The target was Alba 2, a DNA/RNA-binding protein from Saccharolobus solfataricus.

Target sequence: MTEKLNEIVVRKTKNVEDHVLDVIVLFNQGIDEVILKGTGREISKAVDVYNSLKDRLGDGVQLVNVQTGSEVRDRRRISYILLRLKRVY

Starting design, a 69-residue minibinder: MDDELKELIDEIIDFLKAAPKFFKNLIKSFKKSKDKDKSAKTIEFAKQAIELLKKLIDELIDYLKENDQ

Predicted starting complex, target first:
């Protein structure tokens, strides 16, 4: 149960601010690190979520890792970004 | 323009719209830190963003080659 709460897959149908709230809720629940995953067209939204978190929390959030890659889905190569965020008190 | 081509182009454009603020935030972290590990991490993260852009462009080029043949 708790392992799945550490990664937020950015969704097309959910706006940037709702994703930001999801991360803040996880931090408030005592989860110290969250991974944002953006795949394909949601790569830019994942970056926007991080940018918005940085606007709101400043030094209270730290980008601790960036990973990029590609995966094959239905015979198509799709790129992704993983942004690992840490709550800083 | 077909839907797949537009989608690939939009992925690149949308990333380019988001990237300046991402780099601005990386630079802010670097300026506040005297820690050389954080400076190296900032450079690494910028490199990852540039590599991602290259992957998106390669996907577009691959699409164009497939549909040109």
């Amino acid at each position: 149960m708790t392992e799945k709460l550490n990664e937020i897959v950015v969704r097309k149908t959910k706006n940037v601010e709702d994703h930001v709230l999801d991360v803040i809720v996880l931090f408030n629940q005592g989860i110290d690190e969250v991974i944002l995953k953006g795949t394909g067209r949601e790569i830019s939204k994942a970056v926007d979520v991080y940018n918005s978190l940085k606007d709101r929390l400043g030094d209270g959030v730290q980008l601790v890792n960036v990973q990029t890659g590609s995966e094959v889905r239905d015979r198509r190569r799709i790129s992704y970004i993983l942004l690992r965020l840490k709550r800083v008190y | 323009m077909d839907d797949e081509l537009k989608e690939l182009i939009d992925e690149i454009i949308d990333f380019l719209k988001a990237a300046p603020k991402f780099f601005k935030n990386l630079i802010k972290s670097f300026k506040k830190s005297k820690d050389k590990d954080k400076s190296a991490k900032t450079i690494e993260f910028a490199k990852q963003a540039i590599e991602l852009l290259k992957k998106l462009i390669d996907e577009l080029i691959d699409y164009l080659k497939e549909n040109d043949q």

The site covered a target helix and the neighbouring strands. It combined hydrophobic side chains (I43, V47, L63, V66, I81) with polar ones (N51, T68, S79), basic ones (R41, K54, R76, R77) and acidic ones (D55, D59). Helix 1 of the binder lay mainly along the target helix, and helix 2 mainly over the strands. All structures and binding effects here were computed, and would need experiments to confirm them.

Each mutant was built on the working design, meaning the best sequence up to that point.

## Mutant 1: Q48L/K55L

Compared with the starting design, the binder carrying Q48L/K55L showed a loss of predicted affinity. On helix 2, Q48 had rested against target V66 and hydrogen-bonded to target T68, while K55 had touched target T68 and G69. The leucines kept the V66 and G69 contacts, but neither engaged T68. A leucine side chain cannot hydrogen-bond, which may have suited this stretch of strand poorly, although the two effects were not separated. Neither mutation was kept.

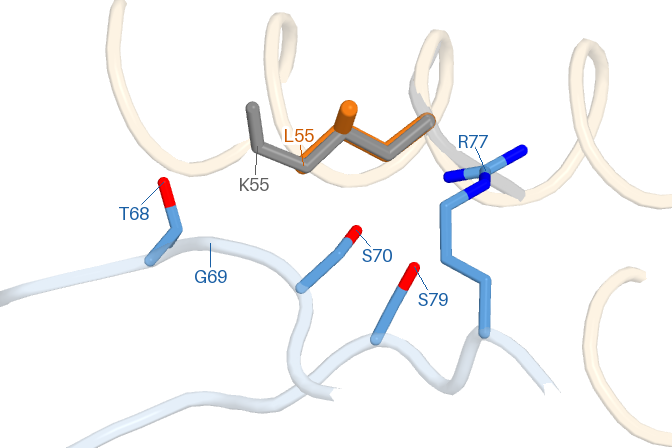
K55L near target T68, G69 and S70, with the old side chain in gray, the new one in orange and target residues in blue. Here and below, any dashes link polar atoms that lie close in one sampled model; the discussion ignores those that don't recur across predictions.

## Mutant 2: A18S/Q48E

Predicted affinity increased over the starting design following A18S/Q48E. On helix 1, S18 retained alanine's contacts with target V47 and N51, and its hydroxyl added hydrogen bonds to target D48 and the S44 backbone. On helix 2, E48 kept glutamine's interactions, lay against target Q67 and T68, and also bonded to the T68 backbone. Both mutations seemed to satisfy more polar groups with little added bulk, and either could have supplied the gain. This mutant became the working design.

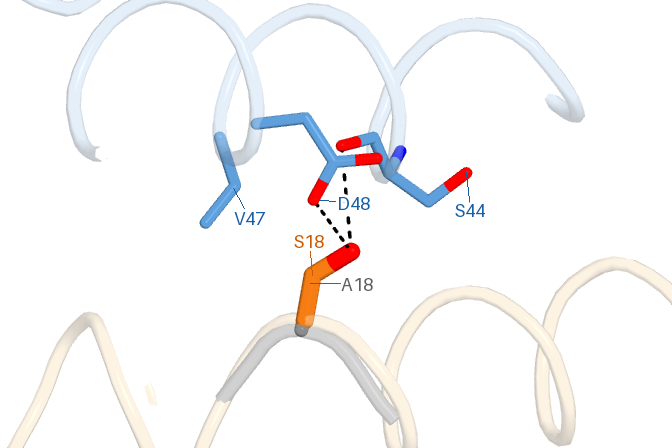
A18S beside target S44, V47 and D48.

## Mutant 3: E48Q/K55I

E48Q/K55I weakened modelled binding relative to the working design. Q48 still hydrogen-bonded to target T68, but no longer nestled against Q67 and T68. I55 touched target G69 as lysine had, and the salt bridge from binder E4 to target R76 disappeared. Isoleucine removed a charge and is a poorer helix former, so it may have contributed, but the contacts did not single out either mutation. Both were dropped.

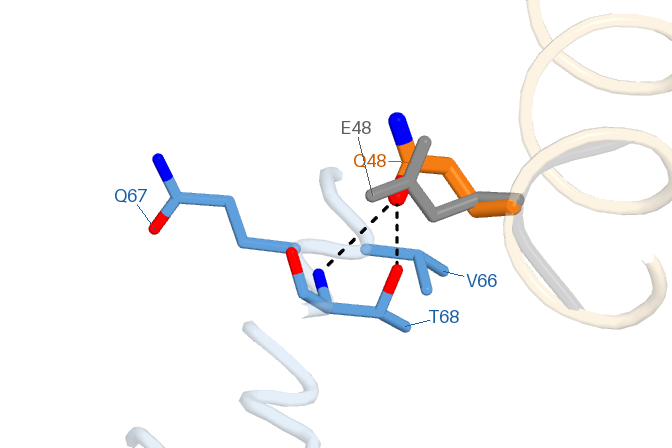
E48Q alongside target V66, Q67 and T68.

## Mutant 4: E7Y/E48Y

Against the working design, E7Y/E48Y was predicted to be far worse. E7 on helix 1 had formed a salt bridge with target R41, and E48 had hydrogen-bonded to target T68. With the tyrosines, the binder could not be placed reliably, so their contacts could not be interpreted. Exchanging acids for bulky neutral rings may have disrupted both helices' attachments at once. The working design stood.

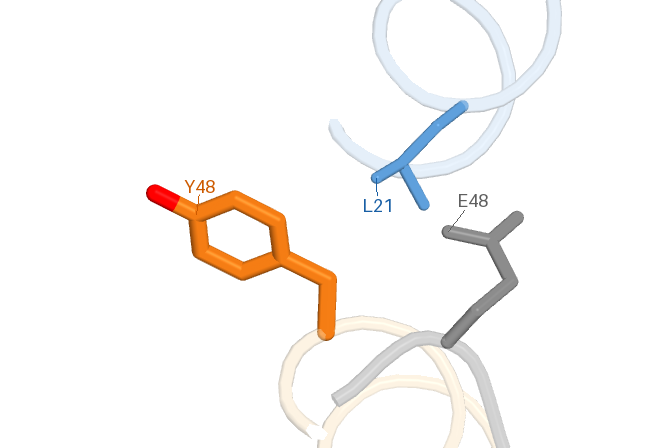
E48Y with target L21, shown with the old binder laid onto the new pose.

## Mutant 5: F45Y/D62W

The binder carrying F45Y/D62W showed about the same predicted affinity as the working design. On helix 2, Y45 covered target L63 through V66 as phenylalanine had, adding hydrogen bonds to the V64 and N65 backbone. Further along, W62 gave up aspartate's salt bridge to target R77 and only grazed R75. Binder E11 and E59 gained salt bridges to target R76, while E59 lost its bond to target S79. Gains and losses may have cancelled, and neither mutation was carried forward.

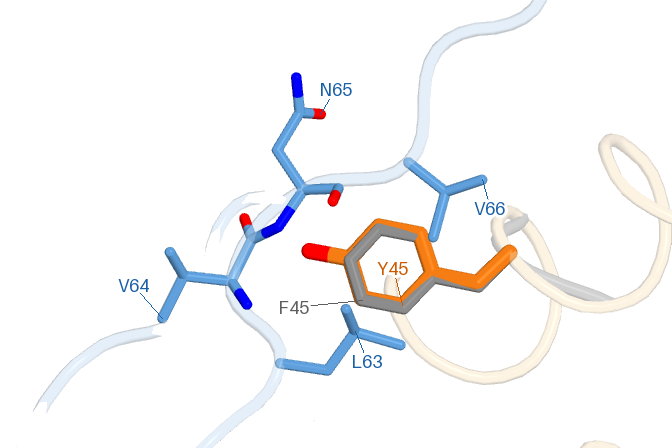
F45Y over target L63, V64, N65 and V66.

## Mutant 6: K32N/L52I

With the working design as reference, computed affinity decreased after K32N/L52I. K32 on helix 1 had paired with target D59, whereas the shorter, neutral asparagine found no lasting partner. On helix 2, I52 kept leucine's contacts with target I43 and T68 but missed I81, and binder E48 lost its bond to the target T68 backbone. The missing salt bridge was a plausible cause, though isoleucine's different shape could also have mattered. The pair was discarded.

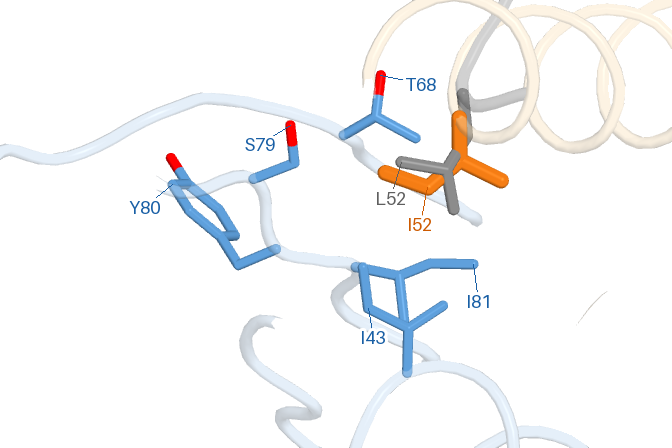
L52I among target I43, T68 and I81.

## Mutant 7: K32S/L56F

K32S/L56F greatly weakened predicted binding relative to the working design. Serine, like asparagine, lost the salt bridge to target D59. On helix 2, L56 had only brushed target I43 and S79; F56 settled against I43, while binder E48 lost its packing against target Q67 and T68. A second setback without K32 suggested that its charge mattered, and the larger ring may have added to the cost by shifting helix 2. Neither mutation was retained.

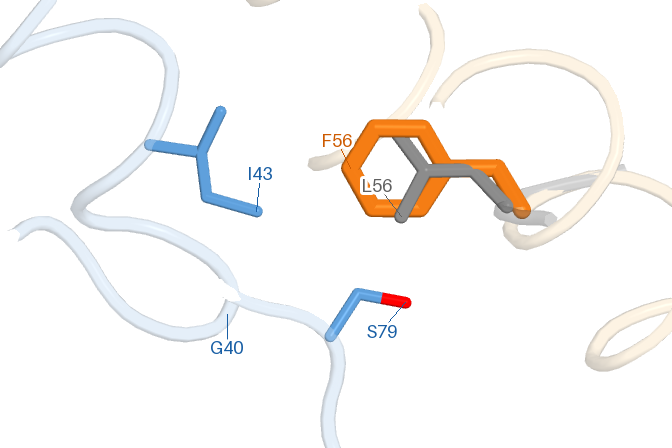
L56F near target G40, I43 and S79.

## Mutant 8: E7D/E59D

The prediction for E7D/E59D versus the working design was slightly worse. Both acids became shorter by one carbon. D7 kept the salt bridge to target R41 but no longer lay against that side chain. On helix 2, binder D59 kept the hydrogen bond to target S79 and gained a salt bridge to R77. Reduced packing at R41 might have explained the small decline, though the contacts gave no clear answer. The working design was unchanged.

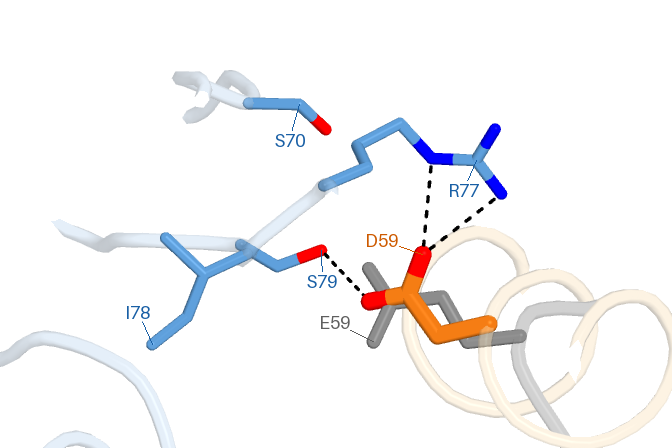
E59D with target S70, R77, I78 and S79.

## Mutant 9: K21T/L52T

In comparison with the working design, K21T/L52T showed essentially no change in modelled affinity. On helix 1, T21 still touched target N51 but lacked lysine's salt bridge to D55. T52 stayed against target I43, lost I81, and hydrogen-bonded to T68 where leucine had only packed. Either the lost contacts contributed little, or new ones, including a bond from binder S29 to target K54, compensated. The mutations were not adopted.

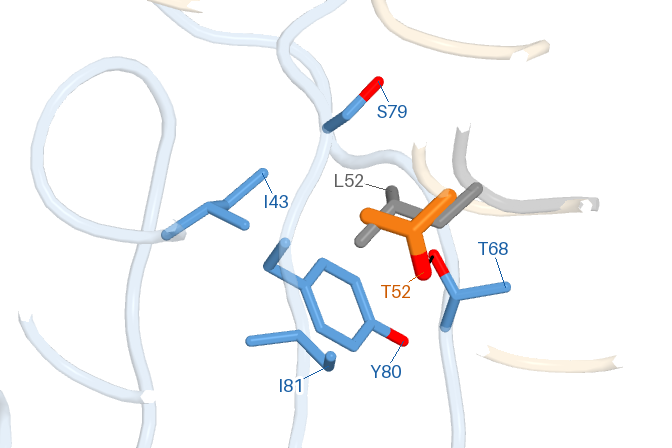
L52T beside target I43, T68 and I81.

## Mutant 10: E7Q/E48D

Expected affinity fell below that of the working design following E7Q/E48D. Q7 remained against target R41 but had no charge for a salt bridge. D48 retained only the contact with target V66, losing Q67 and all bonding to T68. This suggested a need for charge at binder position 7, for reach at position 48, or for both. Both glutamates stayed.

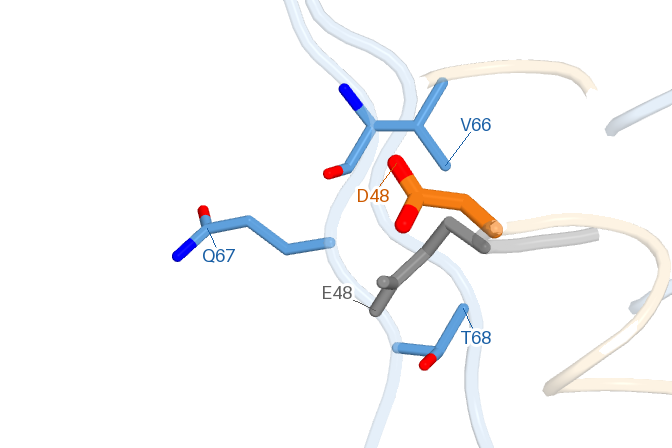
E48D next to target V66, Q67 and T68.

## Mutant 11: E11M/E59D

E11M/E59D left predicted binding about level with the working design. On helix 1, M11 lay against target G40 and R41 just as glutamate had, suggesting that this contact did not depend on charge. Binder D59 again held target S79 and added a salt bridge to R77, while binder E4 lost its bridge to target R76 and binder K55 came near the like-charged R77. These changes may have offset one another, and the pair was set aside.

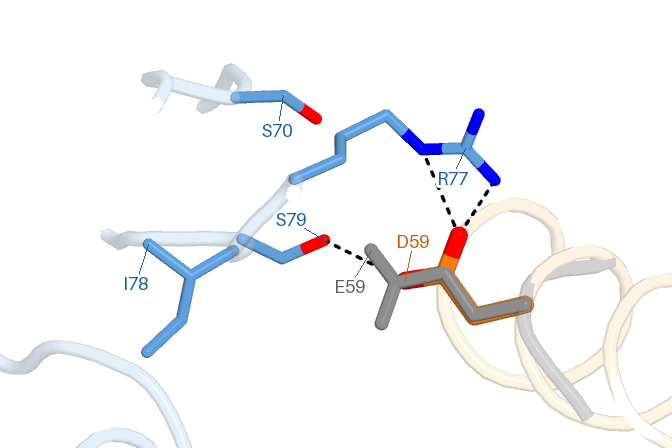
E59D near target S70, R77 and S79.

## Mutant 12: N25Y/S29D

Set against the working design, N25Y/S29D was predicted to bind better. On helix 1, N25 had hydrogen-bonded to target N51 and touched K54; Y25 spread across target K54 and D55 and hydrogen-bonded to D55. One turn along, S29 had scarcely reached target K54, whereas D29 formed a salt bridge with it. The pair plausibly complemented that lysine, offering a ring for its aliphatic stem and an acid for its charged tip. Both entered the working design.

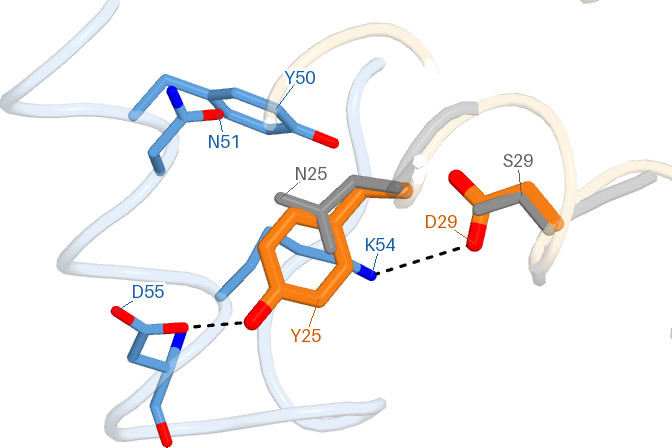
N25Y/S29D with target Y50, N51, K54 and D55.

## Mutant 13: S39K/E59N

The binder carrying S39K/E59N showed a gain in computed affinity over the updated working design. Position 39 on helix 2 made no persistent target contact as either serine or lysine. E59 had leaned on target R77 and I78 and bonded to S79; N59 hydrogen-bonded to both R77 and S79. Binder F22 also reached target L83. The compact amide may have fitted better, but an indirect effect of K39 could not be excluded. Both were carried forward.

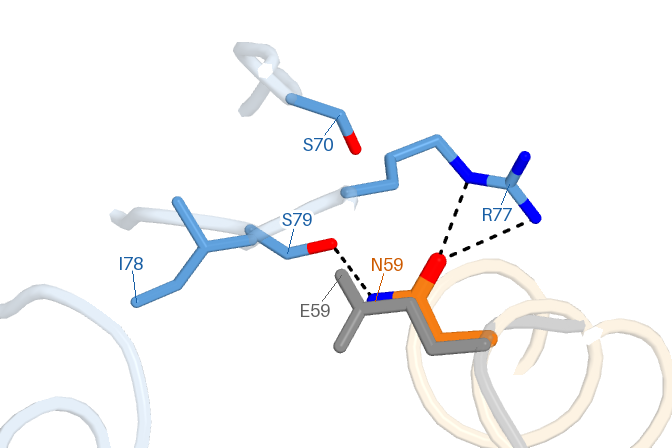
E59N beside target S70, R77, I78 and S79.

## Mutant 14: E7D/E48Q

Predicted affinity was roughly maintained following E7D/E48Q, with the new working design as reference. D7 preserved glutamate's packing and salt bridge with target R41 and also paired with R76. Q48 lost packing against target Q67 and T68 but kept the hydrogen bonds to T68. Those bonds may have mattered more than the charge at position 48, unless D7 masked a loss. Neither mutation was taken up.

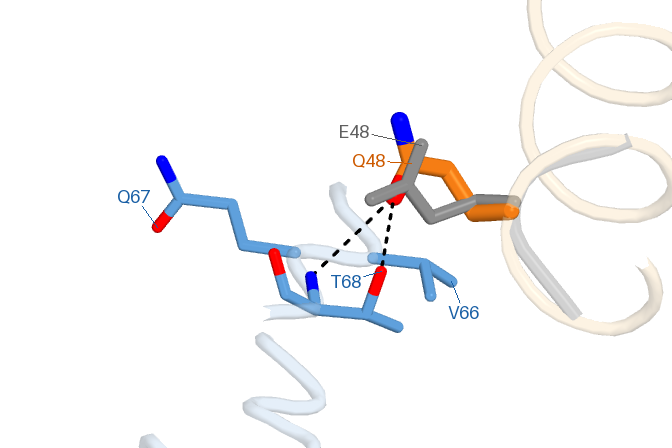
E48Q against target V66, Q67 and T68.

## Final design and target preferences

The best design was mutant 13, carrying A18S/N25Y/S29D/S39K/Q48E/E59N. It was predicted to bind far better than the start, with a confidently modelled interface.

Final sequence: MDDELKELIDEIIDFLKSAPKFFKYLIKDFKKSKDKDKKAKTIEFAKEAIELLKKLIDNLIDYLKENDQ

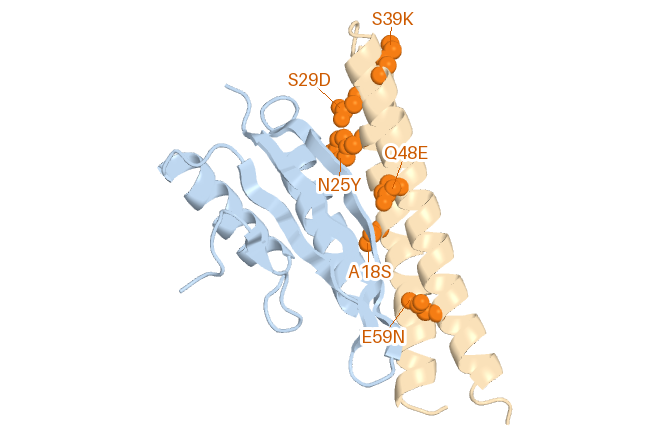
The final complex, with the target in pale blue, the binder in pale orange and side chains that differ from the start as orange spheres.

The modelled interface had a hydrophobic centre. Binder F15 and F22 together covered target I43, V47, Y50, L63 and L83, binder F45 lay along target L63 through V66, and binder L52 met target I43 and I81. F15 and F22 were never varied, while Y45 and T52 were each tolerated within a pair.

Around that centre, the predictions favored matched polar chemistry. On helix 1, this meant an acid at 7 for target R41, a small hydroxyl at 18 for target S44 and D48, tyrosine at 25 with an acid at 29 for target K54 and D55, and lysine at 32 for target D59. On helix 2, it meant a polar side chain at 48 long enough to bond to target T68, lysine at 55, and asparagine at 59 for target R77 and S79, accompanied by K39.

The predictions disfavored mutants that removed the charge at 7 or 32, placed leucine, tyrosine or aspartate at 48, made 55 aliphatic, or put phenylalanine at 56. Because the mutations came in pairs, each single-position preference remained an inference.